# Side-chain substitutions in a minibinder against an AraC family regulator

The target is an AraC family transcriptional regulator from Pseudomonadota.

Target sequence: MKTVAMVLFPDFLMLDMAGPLEVFSVANRYLKPDLHYQLTTLGTERGLLKASNGVQVQADLHIDEAAERYDLLLVPGGPGAYNQRFPELFGWLKKAVPRAERYGSICTGAFILGHACLLDGYRVTTHWNYTERLLKAFPKTTVTTDQIYVEDRNLITSGGVTAGIDLALAVVARDHGKKIAQDVAKVLLVVMKRQGGQAQFSPLMAAVSPQ

Starting binder sequence: PTPEELRRNADRLAAALRARGLDVAVQDINQDGYPQVRIALVDRPESRASVSADDDHYTVIVAPKSQERFVLPANPSDADIDAVAAEAARDLRQ

Predicted structure:
Amino acid sequence: MKTVAMVLFPDFLMLDMAGPLEVFSVANRYLKPDLHYQLTTLGTERGLLKASNGVQVQADLHIDEAAERYDLLLVPGGPGAYNQRFPELFGWLKKAVPRAERYGSICTGAFILGHACLLDGYRVTTHWNYTERLLKAFPKTTVTTDQIYVEDRNLITSGGVTAGIDLALAVVARDHGKKIAQDVAKVLLVVMKRQGGQAQFSPLMAAVSPQ
Amino acid sequence: PTPEELRRNADRLAAALRARGLDVAVQDINQDGYPQVRIALVDRPESRASVSADDDHYTVIVAPKSQERFVLPANPSDADIDAVAAEAARDLRQ
């Protein structure tokens, strides 16, 4: 059984949260109960959080109520990830990430990880339009632009929006094999497409059949 | 520097890169109030120089291969432009 925490903050991007969570939820249909993903949303607010599309959600827990350890910590993007500062979240991440097996970001969520000092010395990616800004803000980070997601040691990062689905499928493939990840992709009607450069050799991209 | 000054000096840099044999396209980008100009290889657009304005200078970042940063003064001379172009052209061709 693997615990997955998705962090929520004001003005997060709904699809950056919902895409990966749906992948893990669907993956559980193909897994024995003792192998299931346990999904938890962790909010920076105790009440309703407003996503950038105007939809309001209540996280399962506030970050102050989080479990001692999660196997995977994910940070979504959105205007809030770039335009706002969350010192309490940054402090929490600094303590929580060393206890996790893996951590990651979707889209501009990389900026939250950067402000928490969790990108230095790693190869990462972010939303295509923010790569130069990420380099400017966090110069000890190596940013890759032609991959849908980048995996470097215990850090996995993806580009914008739908790339979070590809990131989550890669996690499922690593945990449970390509067959289960392909079954999940079929249920979600996601067709994996190659990108230039190193993306064309990712295990997930190589495993996807046309149709 | 203003957005107009940013574009003008990015165009000077693009011309200097073209003088060094690079075929580049220039695009203004302004997202979330962060103006920048990208000067990208036409045949390999992922290889690009991005110019953004700071208070008293421009920052030029060549990505993705080099990740080099260069500083261009706010009122750059032709020599300032040519020096950055020389460094950027080397990195863009890789």

All structures and changes in binding described here are computed predictions, not measurements.

## Round 1: A63L and D91I

With A63L and D91I, the modelled interface improves greatly. The starting binder cannot be placed reliably on the target, whereas the variant docks with L63, on its fourth strand, against target T131 and E132. Binder I91, in the second helix, makes no lasting contact. The longer nonpolar side chain at 63 plausibly fills space that alanine cannot reach, although an indirect contribution from I91 is possible. This variant becomes the parent sequence, on which further substitutions are made.

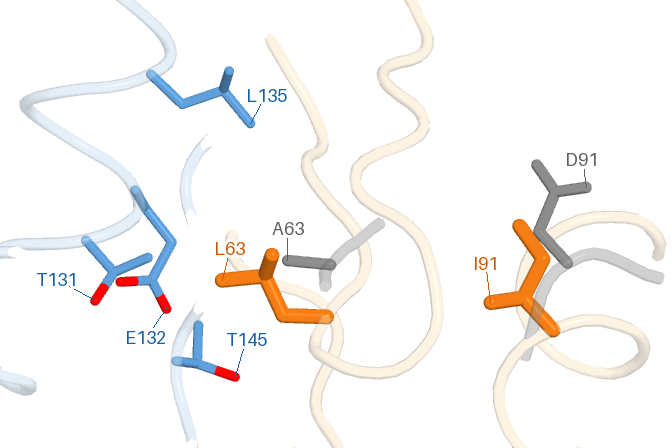
A63L and D91I are shown with target T131, E132, L135 and T145, with old side chains gray, new ones orange and target residues blue. Here and below, any dashes link polar atoms that lie close in one sampled model; the text goes by what most predictions agree on, which may be fewer bonds.

## Round 2: E46M, A53S and P64G

The combination of E46M, A53S and P64G is predicted to be beneficial. Binder E46, in a loop, has no regular partner, but methionine there lies against target W128, T145 and A199. A flexible, nonpolar side chain probably suits this uncharged patch better than a carboxylate does.

Some contacts are given up. Binder position 53 loses a backbone hydrogen bond to target K136 and now only grazes it, G64 lacks the proline's contact with target T145, and binder S50 loses its hydrogen bond to target E132. All three substitutions are carried forward.

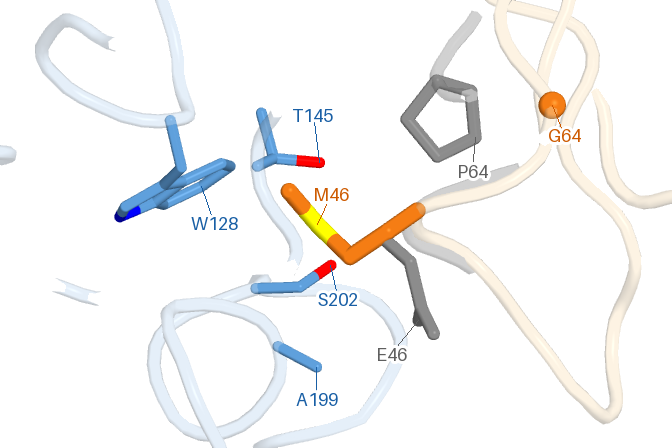
E46M and P64G are shown near target W128, T145, A199 and S202, with the old binder laid onto the new pose.

## Round 3: D32V and R38V

Predicted binding is far weaker with D32V and R38V. In the parent sequence, loop residue D32 rests against target Y82, while R38, on the second strand, forms a hydrogen bond to target N129 and a salt bridge with target E132. The variant has no dependable binding mode. Valine's side chain can supply neither of the arginine's polar interactions, a likely reason, though the change at 32 may also matter. Neither is kept.

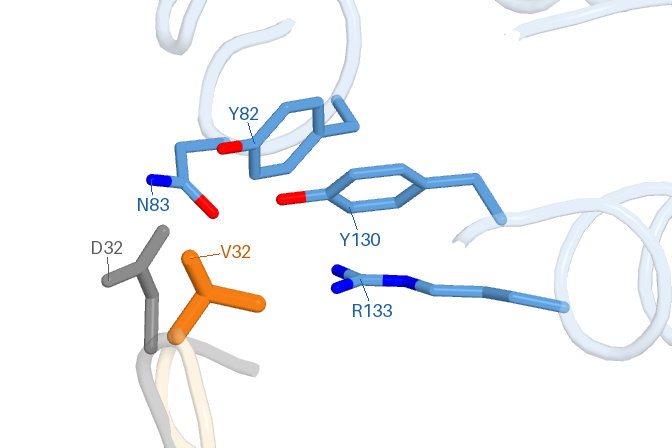
D32V is shown with target Y82, N83, Y130 and R133, with the variant laid onto the earlier design's pose.

## Round 4: Q31D and R38K

The variant with Q31D and R38K comes out far behind in the prediction. On the binder's first strand, position 31 exchanges packing against target Y130 for a hydrogen bond to target N129, keeping its backbone bond to target R133. Binder K38 still bonds to target N129 and pairs with target E132. These contacts do not explain so large a loss. Aspartate's shorter reach or the absence of arginine's broad guanidinium group may be responsible. The parent sequence stands.

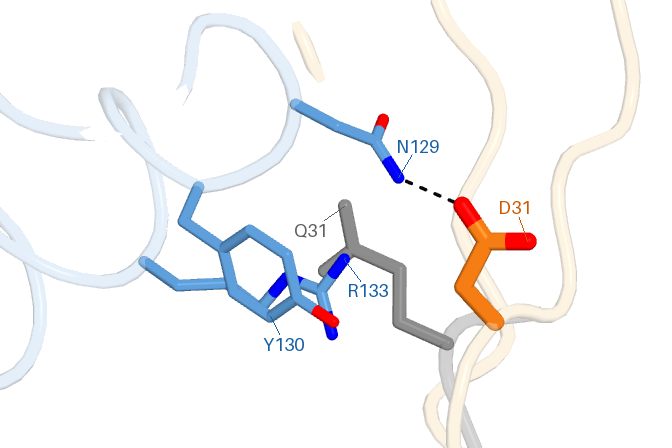
Q31D is shown beside target N129, Y130 and R133.

## Round 5: Y34V and R38Y

Together, Y34V and R38Y are predicted to be strongly deleterious. Binder Y34, on the second strand, lies along target R133 and hydrogen-bonds to target K136, whereas valine only brushes target Y82 and R133. Binder Y38 retains hydrogen bonding to target N129 but cannot form the salt bridge with target E132. New packing between binder Q36 and target R133 apparently fails to make up for the lost ring and charge, and the pair is discarded.

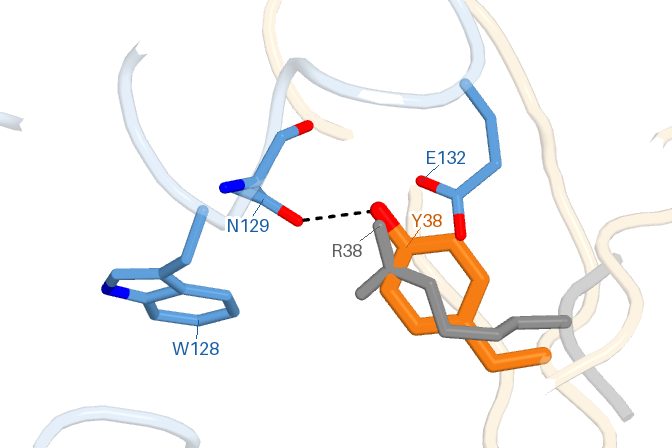
R38Y is shown with target W128, N129 and E132.

## Round 6: P1M and P35I

P1M and P35I make predicted binding stronger. Neither binder position holds a contact with the target before or after, and binder Y34 loses its hydrogen bond to target K136, so the contacts do not account for the gain. One possibility is that isoleucine, which favors β structure and has the backbone NH that proline lacks, steadies the second strand. Both substitutions enter the parent sequence.

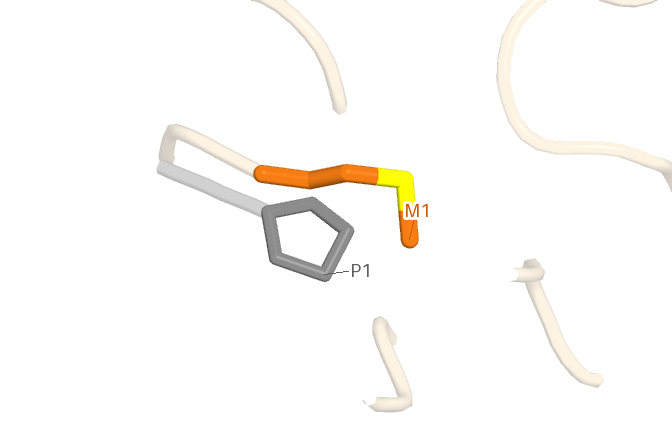
P1M is shown with no target residue near enough to be drawn.

## Round 7: Y34Q and Q67L

On introducing Y34Q and Q67L, the modelled interface deteriorates sharply. Binder Q67, on the fifth strand, sits against target L135 and T142 and hydrogen-bonds to the backbone of target T141 and V143. Leucine contacts target T131, E132, L135, V143 and T145, but its only hydrogen bonding is from main chain to main chain, with V143. Binder Q34 keeps contact with target R133 and loses target K136.

Elsewhere, binder Q31 loses its backbone bond to target R133, and binder R48 loses its bond to target T131 and its packing against target E132. Nonpolar contact seems a poor replacement for an amide that satisfies exposed backbone groups, though Y34Q may share the cost. Neither is retained.

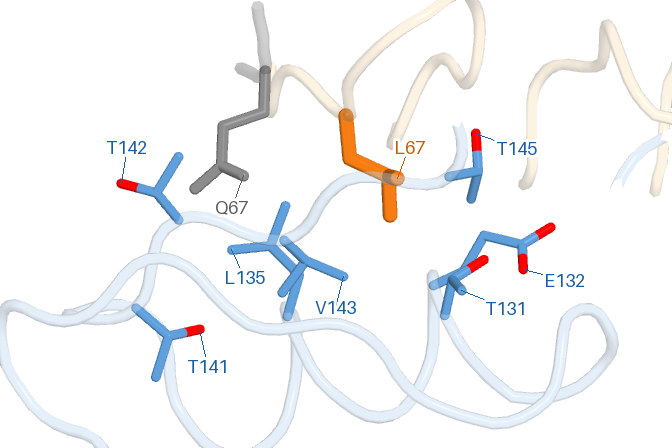
Q67L is shown among target T131, E132, L135, T141, T142, V143 and T145.

## Round 8: M46G, S50M and Q67M

M46G, S50M and Q67M leave the design far behind in the prediction. Glycine removes the binder loop's contacts with target W128, T145 and A199. Binder M50 touches target E132, as serine does. Binder M67, like leucine, finds packing partners but has no amide to offer the target backbone.

The binder also shifts. Its S53 gains a backbone bond to target K136 and its R69 meets target L135, while its Q31 loses the backbone bond to target R133 and its D32 parts from target Y82 and Y130. The shift suggests that binder M46, Q67 or both help fix the alignment. The parent sequence is unchanged.

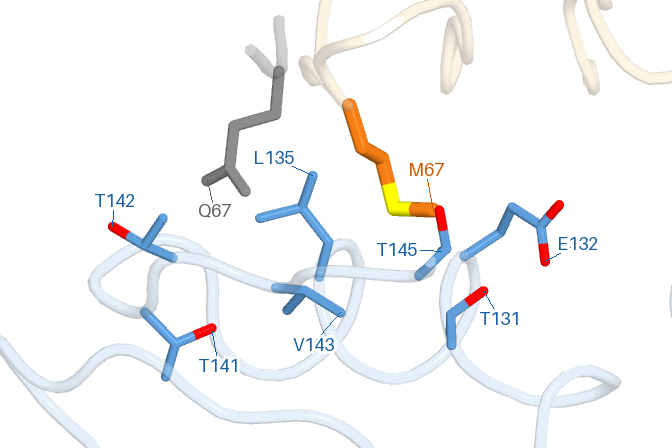
Q67M is shown with target T131, E132, L135, T141, T142, V143 and T145.

## Round 9: Q31R and Y34H

With Q31R and Y34H, predicted binding is weaker. In the current parent sequence, Q31 hydrogen-bonds to target N129 and R133, whereas arginine merely leans on target Y130. Binder H34 reaches target R133 but not K136. Binder D32 loses its salt bridge with target R133, although binder L63 gains contact with target L135. A positive charge so near the target's arginine may disturb this polar network. The pair is set aside.

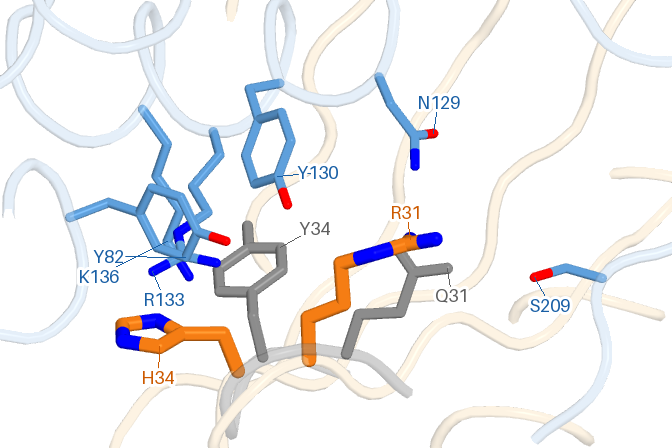
Q31R and Y34H are shown with target Y82, N129, Y130, R133, K136 and S209.

## Round 10: Q27L and D54E

The pair Q27L and D54E is predicted to be highly deleterious. Binder position 27, previously free of the target, now skims target M205 and A207. Binder E54 preserves its loop's salt bridge with target K136, while binder R48 loses packing against target E132. Such modest differences leave the size of the decline unexplained. Neither substitution is kept.

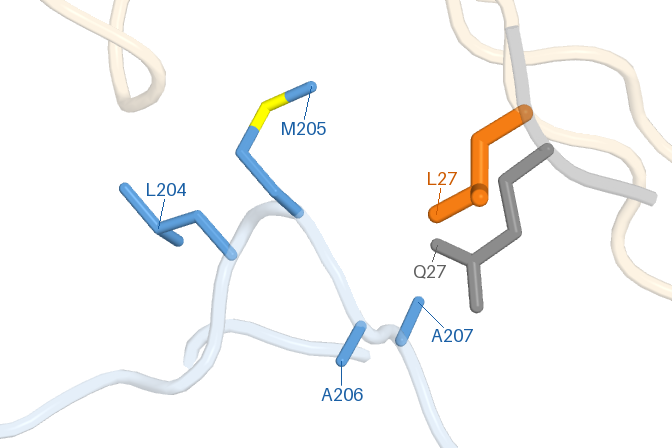
Q27L is shown near target L204, M205, A206 and A207.

## Round 11: D32A and Q67K

After D32A and Q67K, the modelled interface deteriorates. The binder adopts a different pose, with its A32 against target Q38 and its K67 in a salt bridge with target E88. Gone are the aspartate's interactions with target Y82, Y130 and R133 and the glutamine's bonds to the target backbone. Removing these polar anchors together probably leaves too little to specify the original orientation. The parent sequence is retained.

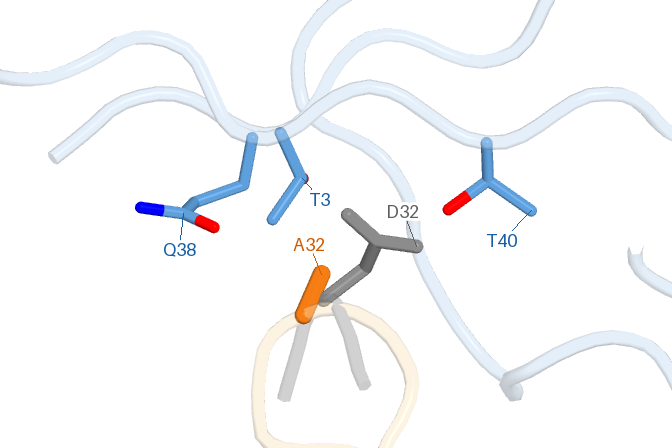
D32A is shown with target T3, Q38 and T40, with the old binder laid onto the new pose.

## Round 12: Q27P and S52V

Q27P and S52V give much weaker predicted binding, and the variant cannot be positioned with any certainty. Binder S52, on the third strand, hydrogen-bonds to target K136, and valine has no hydroxyl for that role. Binder Q27 has no persistent contact to lose, but proline could distort the first strand. Either effect might be responsible, and both substitutions are dropped.

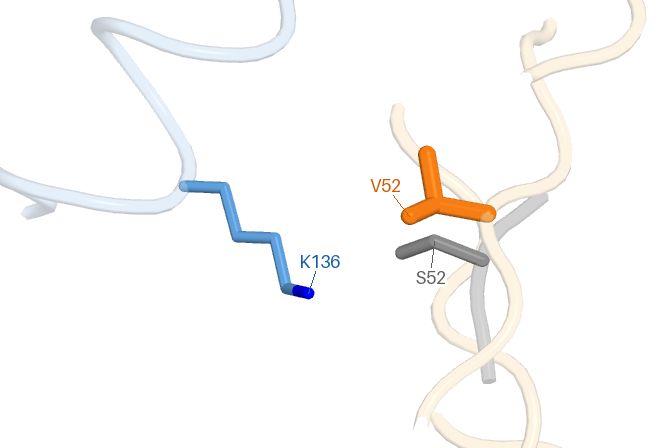
S52V is shown beside target K136.

## Round 13: M46L and S52D

The design bearing M46L and S52D falls far behind in the prediction. Binder L46 still meets target W128 but not T145 or A199, perhaps because branched leucine lacks methionine's reach. Binder D52 replaces the hydrogen bond to target K136 with packing and a salt bridge, while binder R48 loses its bond to target T131. Since that lysine already pairs with binder D54, another carboxylate may add little while being costly to desolvate. The pair is not adopted.

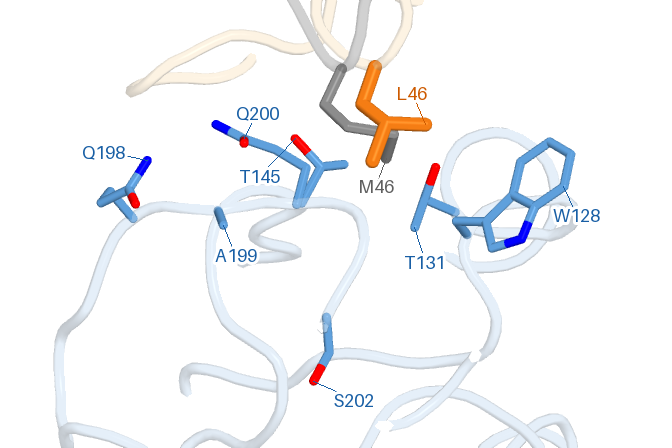
M46L is shown with target W128, T131, T145, Q198, A199, Q200 and S202.

## Round 14: R38N, R48I and L63M

With R38N, R48I and L63M, the modelled interface deteriorates greatly. In the parent sequence, both arginines form salt bridges with target E132. Binder R38 also bonds to target N129, and binder R48, on the third strand, to target T131 and the backbone of target W128. Their replacements make only glancing contact with the glutamate.

Binder M63 extends its packing to target L135 and V143, but binder D32 loses its salt bridge with target R133, and binder Q67 its bond to target T141. Depriving target E132 of its positive partners is the likeliest cause. None of the three is kept.

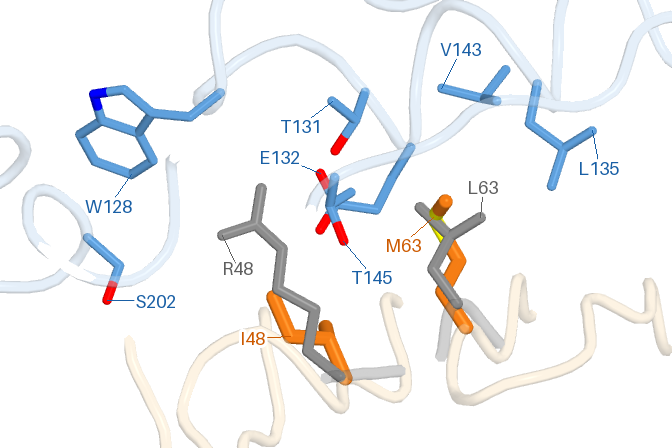
L63M and R48I are shown with target W128, T131, E132, L135, V143, T145 and S202.

## Round 15: I29R, I61L and R69P

I29R, I61L and R69P are predicted to be severely deleterious as a set, and no well-defined complex emerges. In the parent sequence, I61 on the fourth strand nestles against target E132, L135 and K136, R69 lightly contacts target K136 and P139, and I29 has no consistent partner. Proline may disrupt the fifth strand, leucine may fit the target helix less well, or arginine may unsettle the first strand. These possibilities cannot be separated, and the parent sequence stays.

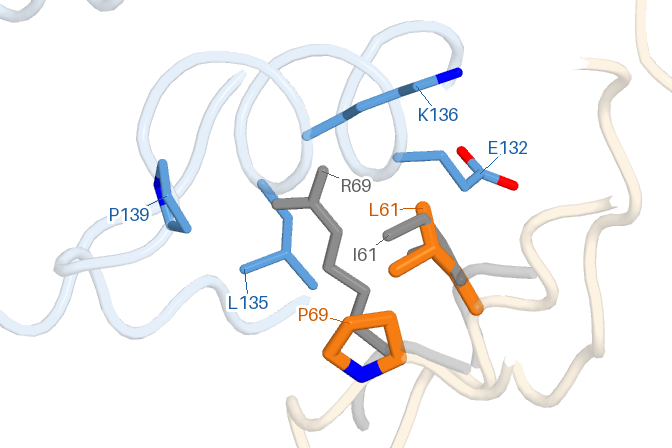
I61L and R69P are shown with target E132, L135, K136 and P139.

## Round 16: Y34D, P45L and T59D

Y34D, P45L and T59D make predicted binding far weaker. Binder D34 gains a hydrogen bond to target Y82 and a salt bridge with target R133, binder D59 adds a salt bridge to its packing against target K136, and binder L45 just reaches target S202. Meanwhile, binder Q31 loses a hydrogen bond to target R133, and binder D54 loses its pairing with target K136. The new acids appear to displace existing partners instead of reinforcing them. The set is rejected.

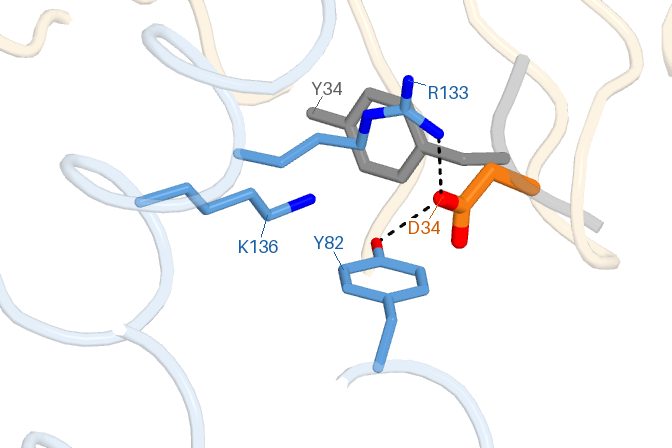
Y34D is shown with target Y82, R133 and K136.

## Round 17: Q31E and E68S

The variant with Q31E and E68S comes out ahead in the prediction. Binder E31 keeps the hydrogen bond to target N129 and replaces hydrogen bonding to target R133 with a salt bridge. Binder S68 makes faint contact with target L135, where glutamate has no stable partner, and binder M46 loses target A199.

Glutamate plausibly combines glutamine's reach with a complementary charge, since the shorter aspartate in round 4 forms no such bridge. E68S may also contribute, and both are kept.

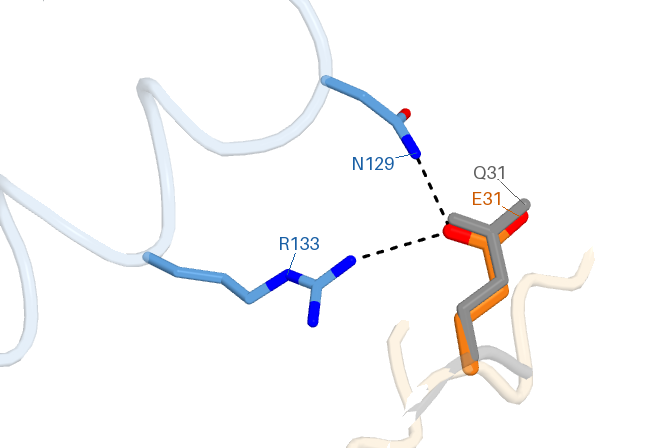
Q31E is shown with target N129 and R133.

## The resulting design

The round 17 variant is the best overall. It carries P1M, Q31E, P35I, E46M, A53S, A63L, P64G, E68S and D91I. Its interface is modelled with confidence, and its predicted binding is far stronger than that of the starting design.

Final binder sequence: MTPEELRRNADRLAAALRARGLDVAVQDINEDGYIQVRIALVDRPMSRASVSSDDDHYTVIVLGKSQSRFVLPANPSDADIDAVAAEAARILRQ

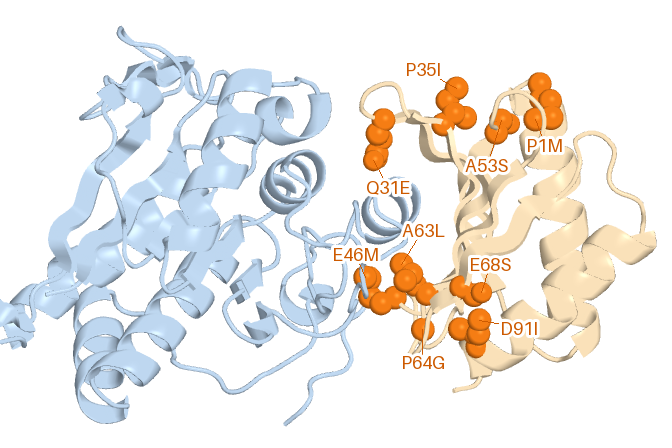
The whole final complex is shown with the target pale blue, the binder pale orange and side chains that differ from the start as orange spheres.

## What this target wants from a binder

The predictions favor a sheet and its loops laid across the target helix spanning T131 to K136, with a suitable partner for each charge. Target E132 is held by arginines at binder positions 38 and 48. Target R133 pairs with binder E31 and D32 and lies against the ring of binder Y34. Target K136 takes a hydrogen bond from binder S52, a salt bridge from binder D54 and packing from binder T59.

Around this network, the favored binder has the nonpolar side chains I61 and L63 against the helix near target L135, a long, flexible M46 reaching target W128 and T145, and the amide of Q67 bonding to the backbone of target T141 and V143. Because every round changes several residues, these individual preferences remain inferences.

The predictions disfavor variants that replace either arginine or the tyrosine, shorten binder residue 46, remove the amide at 67, introduce proline into a strand, or add acids at binder positions 34, 52 or 59. They favor a new salt bridge or nonpolar contact when the existing polar network largely survives it.